Our target is cathepsin F from Rhabditida.

Target sequence: MTVQERVFIKNYSMLSTNEDIIADWIAANGPATFGMNVTKAMYSYRSGVFSPSKEDCEKHSLGSHALTFIGYGTENGQPFWLVKNSWGSQWGQNGFFKLQRGQNVCGLANTVVGPIIV

Starting minibinder: DLDDLENMTEEEFEEMIRELEKMMKKDAKKNARENGTKPGTLRVGRRNKKAGVQKVSVIDIEVDLDDD

In silico complex, binder last:
Amino acid sequence: MTVQERVFIKNYSMLSTNEDIIADWIAANGPATFGMNVTKAMYSYRSGVFSPSKEDCEKHSLGSHALTFIGYGTENGQPFWLVKNSWGSQWGQNGFFKLQRGQNVCGLANTVVGPIIV
Amino acid sequence: DLDDLENMTEEEFEEMIRELEKMMKKDAKKNARENGTKPGTLRVGRRNKKAGVQKVSVIDIEVDLDDD
């Protein structure tokens, strides 16, 4: 485990829509909020990298939902976002899930917001 | 949810990191049985207020499997 520290003054701004830039921002600045279309399959998520199809996001959407990017990583070569959901600790992996990173799945990169240093 | 993360004590945050490490190890064992040897990685960013100063921390977790 490695730790890097910075001092900043909070302000808030909409972030890049490029997921590589968003990932770099989270490493430099901490968690950020985002929104995505929630699919029916998400209710039964248990583990692994959630990778809904574009069709699922468009035709099986239950509406837009606000979520929090905690971090990011790879699992078996697949890029993912670590996301905290608000559906309780019994949902997913202790309230978290891994979400496919790099394809703007369900519009996840469109409305990312976080604090910035001015 | 963002407020909850920002208001965590150091103890609560460390417990969260231990739980995430457990998650990564469990998933890595599953993947190794299906797909082989690639380690799982996770990077977590944190804002924390310490001694009146806001700080940003990065925590890196890398999971390798034991022999058996």

Every structure here is computed, and every verdict on binding is a prediction from a modeled interface, not a measurement.

## Design 1: first helix and first strand

We begin with E6L, P39Q, R43K and G45P in the binder, and the predicted change in binding is an increase. Position 6 trades a salt bridge with target K10 for hydrophobic packing on target V7, I9 and P31. Q39 adds backbone hydrogen bonding with target N76, while K43 preserves the pairing with target Y72. P45, lacking an amide hydrogen, gives up glycine's bond to target I70 and rests on target I26 and A27.

The pose shifts too, so we can't credit any single substitution. All four go forward as the running best.

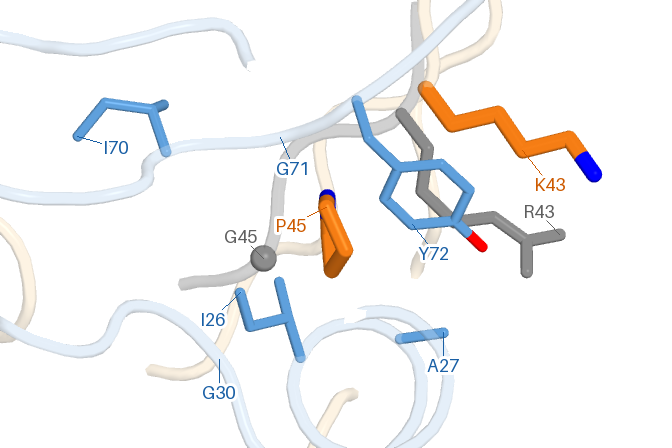
G45P and R43K near target I26, A27, I70 and Y72, with old side chains gray, new ones orange and target residues blue. Each close-up shows one of several predicted models, with close polar atoms joined by dashes; the discussion ignores those that don't recur across predictions.

## Design 2: position 24

M24E is likely a large setback. In the binder's second helix, methionine lies against target F80; with glutamate, the model finds no reliable pose. A charge is plausibly a poor partner for that aromatic ring. We keep M24.

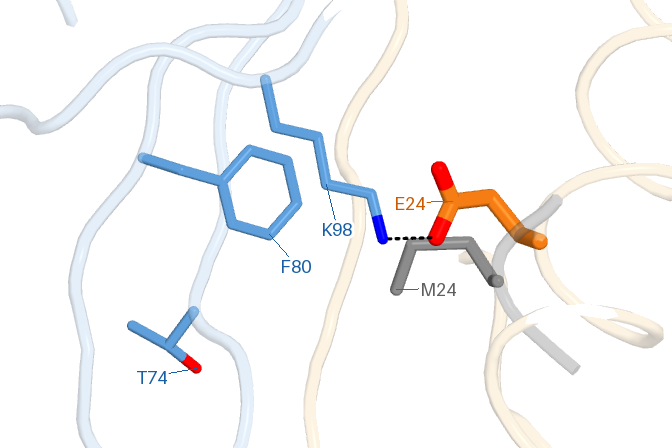
M24E with target T74, F80 and K98.

## Design 3: position 54

Q54M is predicted to compromise affinity. On the binder's second strand, glutamine has no lasting contact, whereas methionine reaches target A28 and N29. But binder R47 loses its hold on N29, and binder K50 leaves target V118. The new contact may come at the expense of better ones, and Q54 stays.

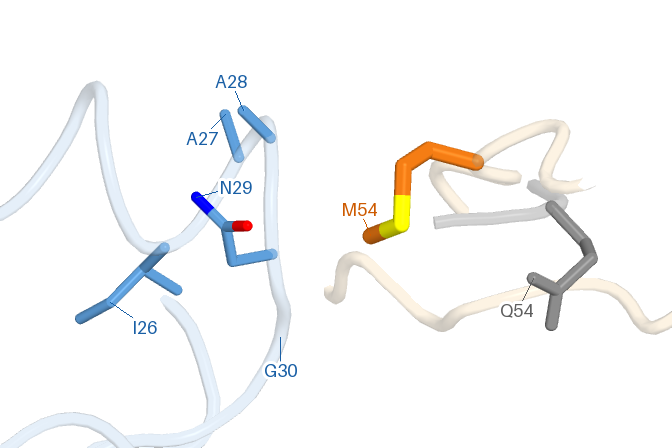
Q54M with target A27, A28 and N29.

## Design 4: position 38

K38S renders the binder more potent in the prediction. Lysine and serine alike only graze target N76 from the first strand, although far away, binder L6 gains packing on target P115. The local contacts don't explain the improvement. S38 joins the running best.

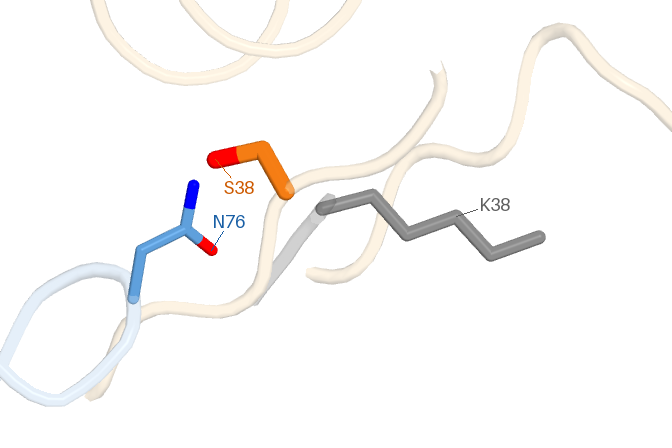
K38S beside target N76.

## Design 5: position 3

For D3E, the computed change in binding is a decrease. This first-helix residue keeps its salt bridge with target R6, and the longer glutamate adds packing on target F8 and I9 and a hydrogen bond to the I9 backbone. Notice that the added contacts would suggest the opposite result. We retain D3.

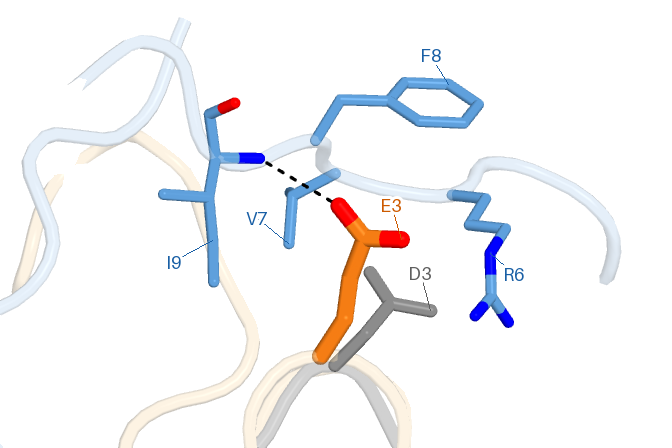
D3E with target R6, F8 and I9.

## Design 6: positions 3, 31, 35 and 44

Together, D3L, N31L, N35H and V44A are likely a major setback. No dependable pose emerges. Leucine can reproduce neither binder D3's salt bridge with target R6 nor binder N31's hydrogen bond to target E75, while the other two positions were only brushing the target. Those polar losses are reasonable suspects, and we discard the set.

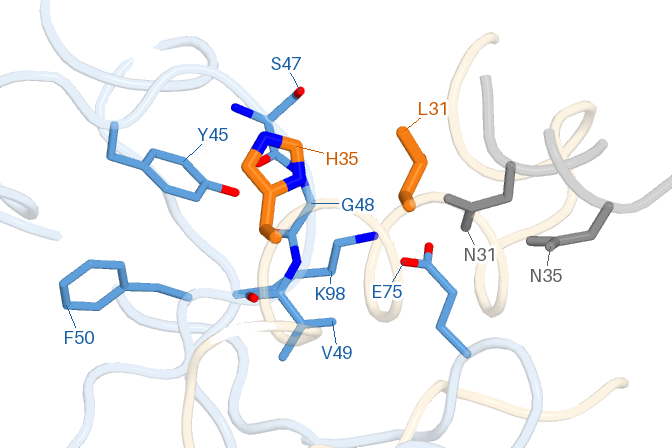
N35H and N31L, laid onto the earlier design's pose, near target S47, G48, E75 and K98.

## Design 7: positions 16, 20, 24 and 49

M16R, L20A, M24E and K49L are expected to compromise affinity severely. In the running best, binder M16, L20 and M24 cover target F96, L82 and F80; binder K49 hardly reaches the target. Adding charges and shrinking the leucine probably spoils that hydrophobic face, though the model can't place the variant convincingly. None is kept.

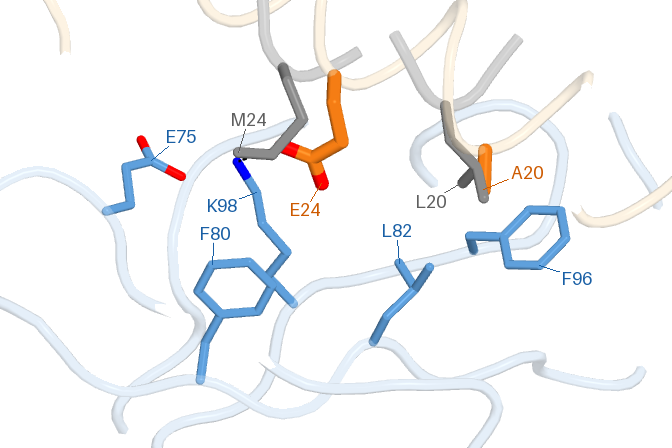
M24E and L20A with target F80, L82 and F96.

## Design 8: positions 6, 9, 20 and 27

L6A, T9M, L20F and D27N render the modeled binder much less potent. Again, we have no trustworthy pose. Alanine shortens a side chain that packed around target I9 and P31, phenylalanine puts more bulk against target L82 and F96, and asparagine removes the charge that paired with target K98. Binder T9 was peripheral. We can't separate these effects, and the running best stands.

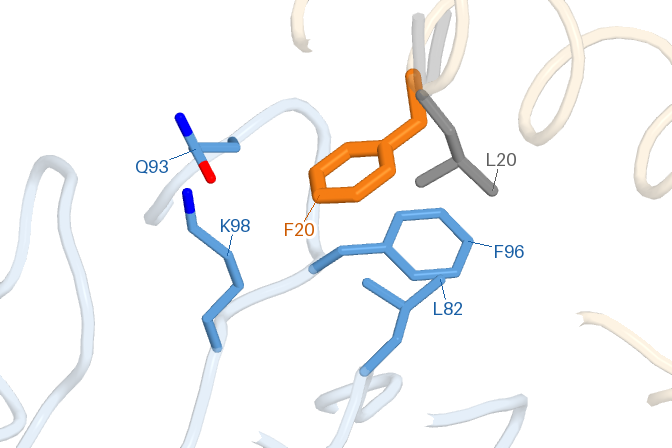
L20F with target L82, Q93 and F96.

## Design 9: positions 6, 39, 47 and 49

With L6V, Q39N, R47D and K49F, predicted binding shows a large decrease. Valine keeps target I9 but loses target V7, P31 and P115. In the binder's loop, aspartate loses arginine's hydrogen bond to the backbone of target N29, and binder V53 unpairs from target A28.

N39 preserves the backbone bonds to target N76, and F49 finds target V7 and I117, but apparently that doesn't compensate. We drop all four.

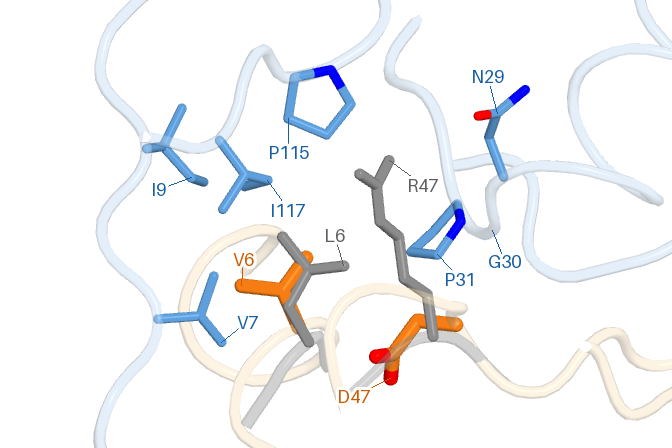
L6V and R47D with target V7, I9, N29, P31 and I117.

## Design 10: position 40

G40S is likely a step backward. Glycine in the binder's first strand just skims target T74 and E75, while serine packs against E75. Elsewhere, binder K49 gains contacts with target E5 and V7, and binder R47 stops packing on target N29. These mixed changes offer no clear explanation. Glycine stays.

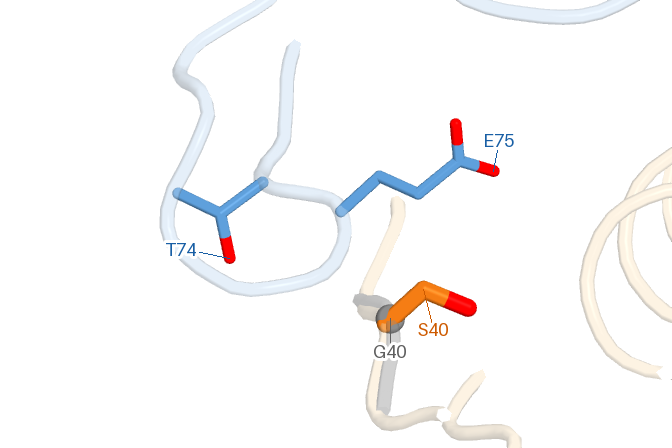
G40S with target T74 and E75.

## Design 11: position 24

M24E, now in the binder carrying S38, is predicted to weaken affinity. This time we have a pose. Glutamate abandons target F80 and forms a salt bridge with target K98, but sits near the like charge of target E75. Both tests of M24E alone suggest that this site prefers hydrophobic packing, so methionine remains.

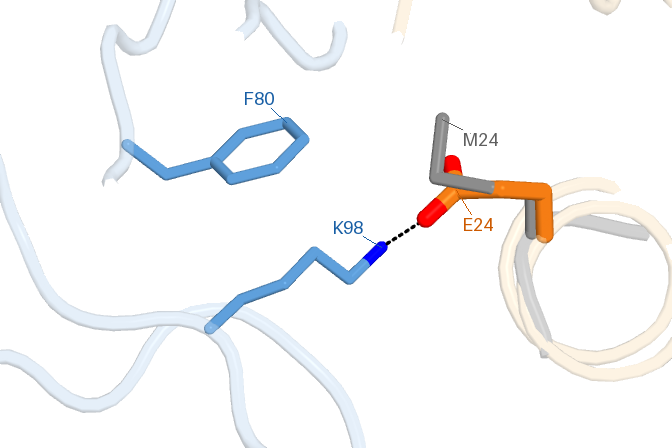
M24E with target F80 and K98.

## Design 12: positions 31, 43, 47 and 53

N31D, K43V, R47K and V53L are expected to render the binder less potent. Aspartate bonds to target N76 but puts a negative charge beside target E75, which asparagine used to hydrogen-bond. K47 loses the bond to target N29's backbone, and L53 loses valine's grip on target A27, A28 and N29.

V43 still pairs with target Y72, as a backbone interaction should allow. The cost may lie with the other three, but we adopt none.

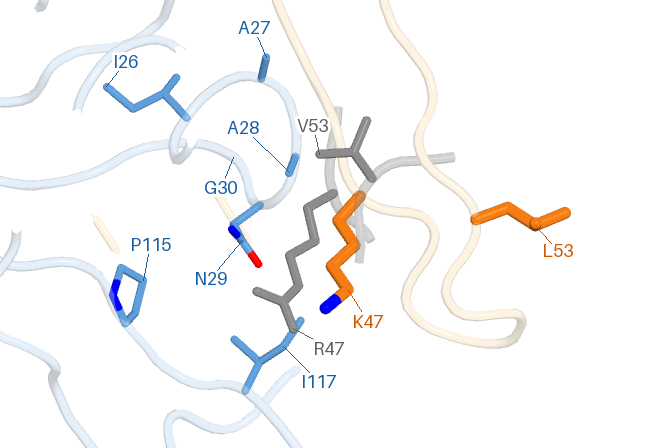
R47K and V53L with target A27, A28, N29 and I117.

## Design 13: positions 5, 7, 20 and 52

For L5V, N7R, L20I and G52S, the computed change in binding is a steep decrease. The shorter V5 loses target T68. R7 loses asparagine's packing on target R6 and its hydrogen bond to target V7's backbone, and binder D3's salt bridge disappears. I20 keeps leucine's partners, and S52 makes no stable contact. A loosened first helix could be responsible, and the running best is unchanged.

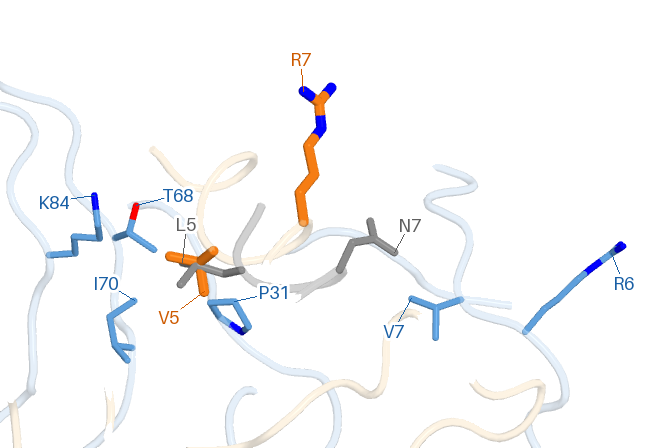
L5V and N7R with target R6, V7, P31, T68 and I70.

## Design 14: positions 2, 3, 45 and 53

The combination of L2I, D3F, P45L and V53I is likely a serious setback. I2 moves off target I9 toward target A32 and T68, and F3 packs on I9 instead of pairing with target R6. L45 retains proline's partners, but I53 loses the packing and backbone bond at target A28.

Both larger replacements for binder V53 have now disengaged, hinting at a tight fit, though neither came alone. We set this design aside.

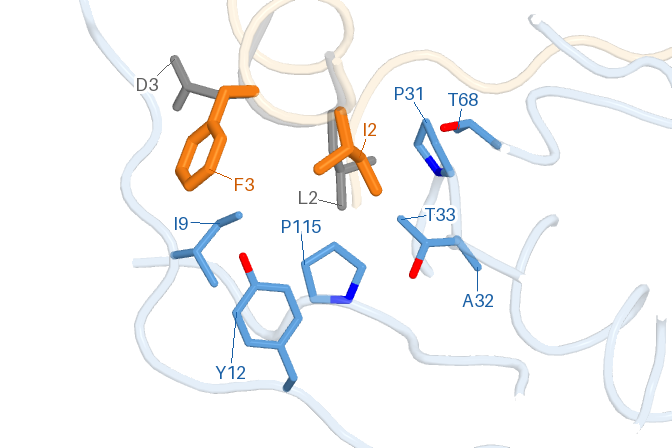
L2I and D3F with target I9, P31, A32, T33 and T68.

## Design 15: position 20

L20M is predicted to leave affinity about the same. Methionine packs from the second helix onto target L82 and F96, just as leucine does, presumably because it is flexible and similar in size. With no clear gain, we keep L20.

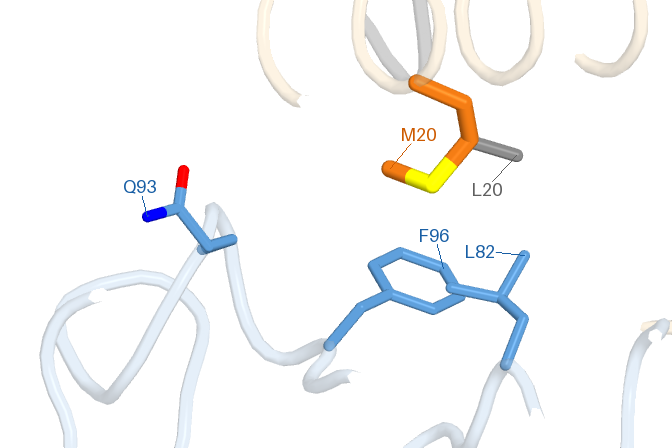
L20M with target L82, Q93 and F96.

## Design 16: position 7

N7R alone renders the binder less potent in the model. Asparagine's bond to the backbone of target V7 goes, and arginine brings a positive charge close to target R6. Binder D3 also loses its salt bridge with R6, and binder L2 leaves target I9. Repulsion might contribute, but so might the missing hydrogen bond. N7 stays.

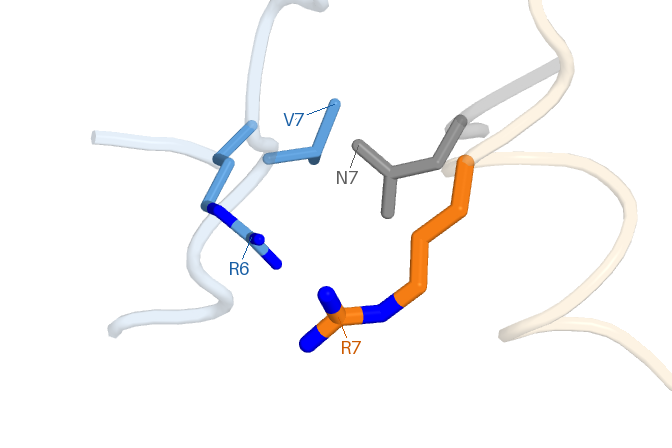
N7R with target R6 and V7.

## Design 17: positions 20, 23, 45 and 50

With L20V, M23S, P45Q and K50F, the expected change in binding is a large decrease. V20 keeps leucine's partners, but the small S23 reaches only target Q93, losing target L82 and K98. Q45 exchanges target I26 for target G30, and F50 loses lysine's packing on target I117 and V118. Thinner packing at several sites is a plausible cause, and nothing carries forward.

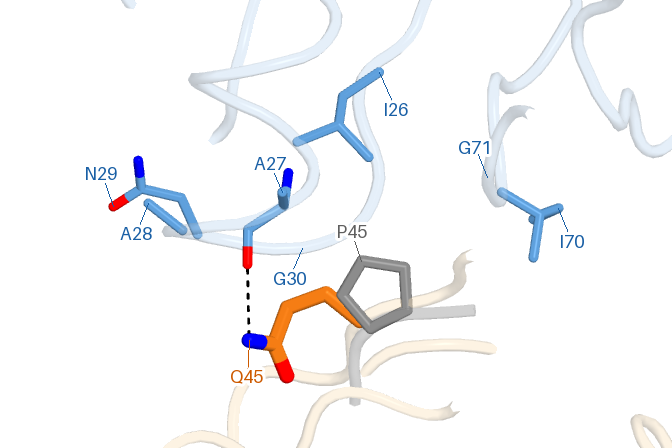
P45Q with target I26, A27 and G30.

## Design 18: position 7

N7D is likely a setback. You might expect aspartate to suit target R6, yet it makes no persistent contact. The bond to target V7 goes, binder D3 loses its salt bridge, and binder L2 and L6 both leave target I9. Since either charge fares worse, repulsion can't be the whole story. We keep asparagine.

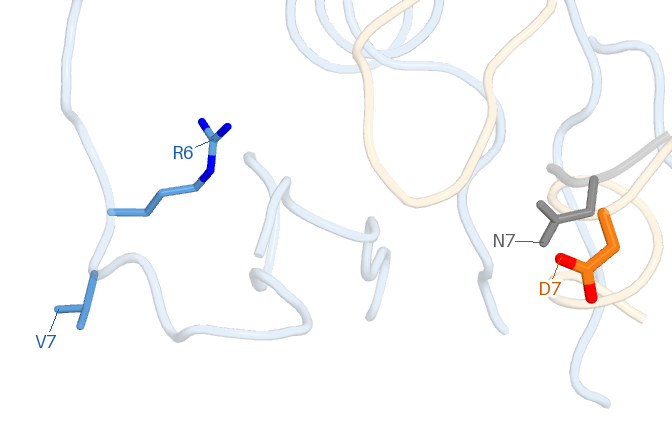
N7D with target R6 and V7.

## Design 19: position 7

N7L is predicted to compromise affinity. Leucine also fails to engage the target, and the same contacts with target R6, V7 and I9 disappear. Positive, negative and hydrophobic replacements all fall short, suggesting that asparagine's neutral amide, bonded to the target backbone, helps seat the first helix. N7 remains.

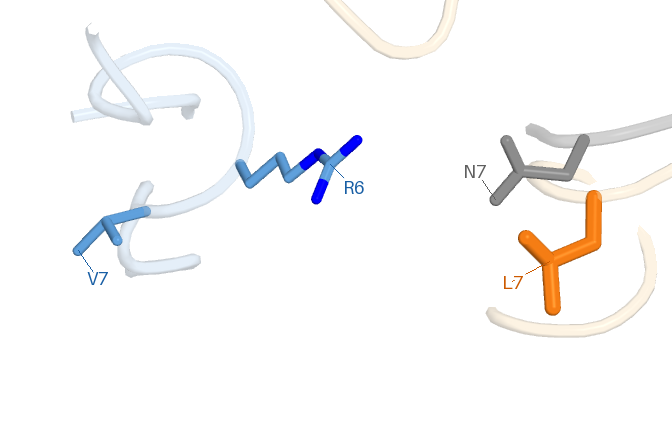
N7L with target R6 and V7.

## What the target wants

The overall best is design 4, carrying E6L, K38S, P39Q, R43K and G45P. It has a confidently modeled interface and is predicted to bind far better than the starting minibinder.

Final sequence: DLDDLLNMTEEEFEEMIRELEKMMKKDAKKNARENGTSQGTLKVPRRNKKAGVQKVSVIDIEVDLDDD

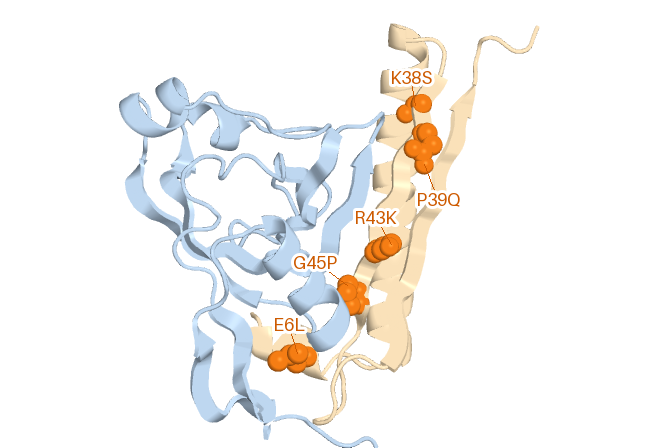
The final complex, with the target pale blue, the binder pale orange and side chains that differ from the start as orange spheres.

On the first helix, the predictions favor binder leucines at 2, 5 and 6 over the patch around target I9, P31 and I70, with aspartate at 3 facing target R6 and asparagine at 7 bonding to target V7's backbone.

On the second helix, they favor hydrophobic side chains at 16, 20, 23 and 24 against target F80, L82 and F96, with leucine or methionine at 20. Beside these, binder D27 pairs with target K98 and binder N31 with target E75.

The first strand pairs through its backbone at 39, 41 and 43 with target N76, T74 and Y72, and the predictions favor serine at 38 and glycine at 40. Binder P45, R47, K50 and V53 cover target I26 through N29, I117 and V118, though the evidence for those side chains comes from grouped substitutions.

Finally, the predictions argue against glutamate beside target F80, against replacing binder N7, and against assuming that extra contacts help: D3E, G40S and Q54M each add some, and each lowers predicted binding.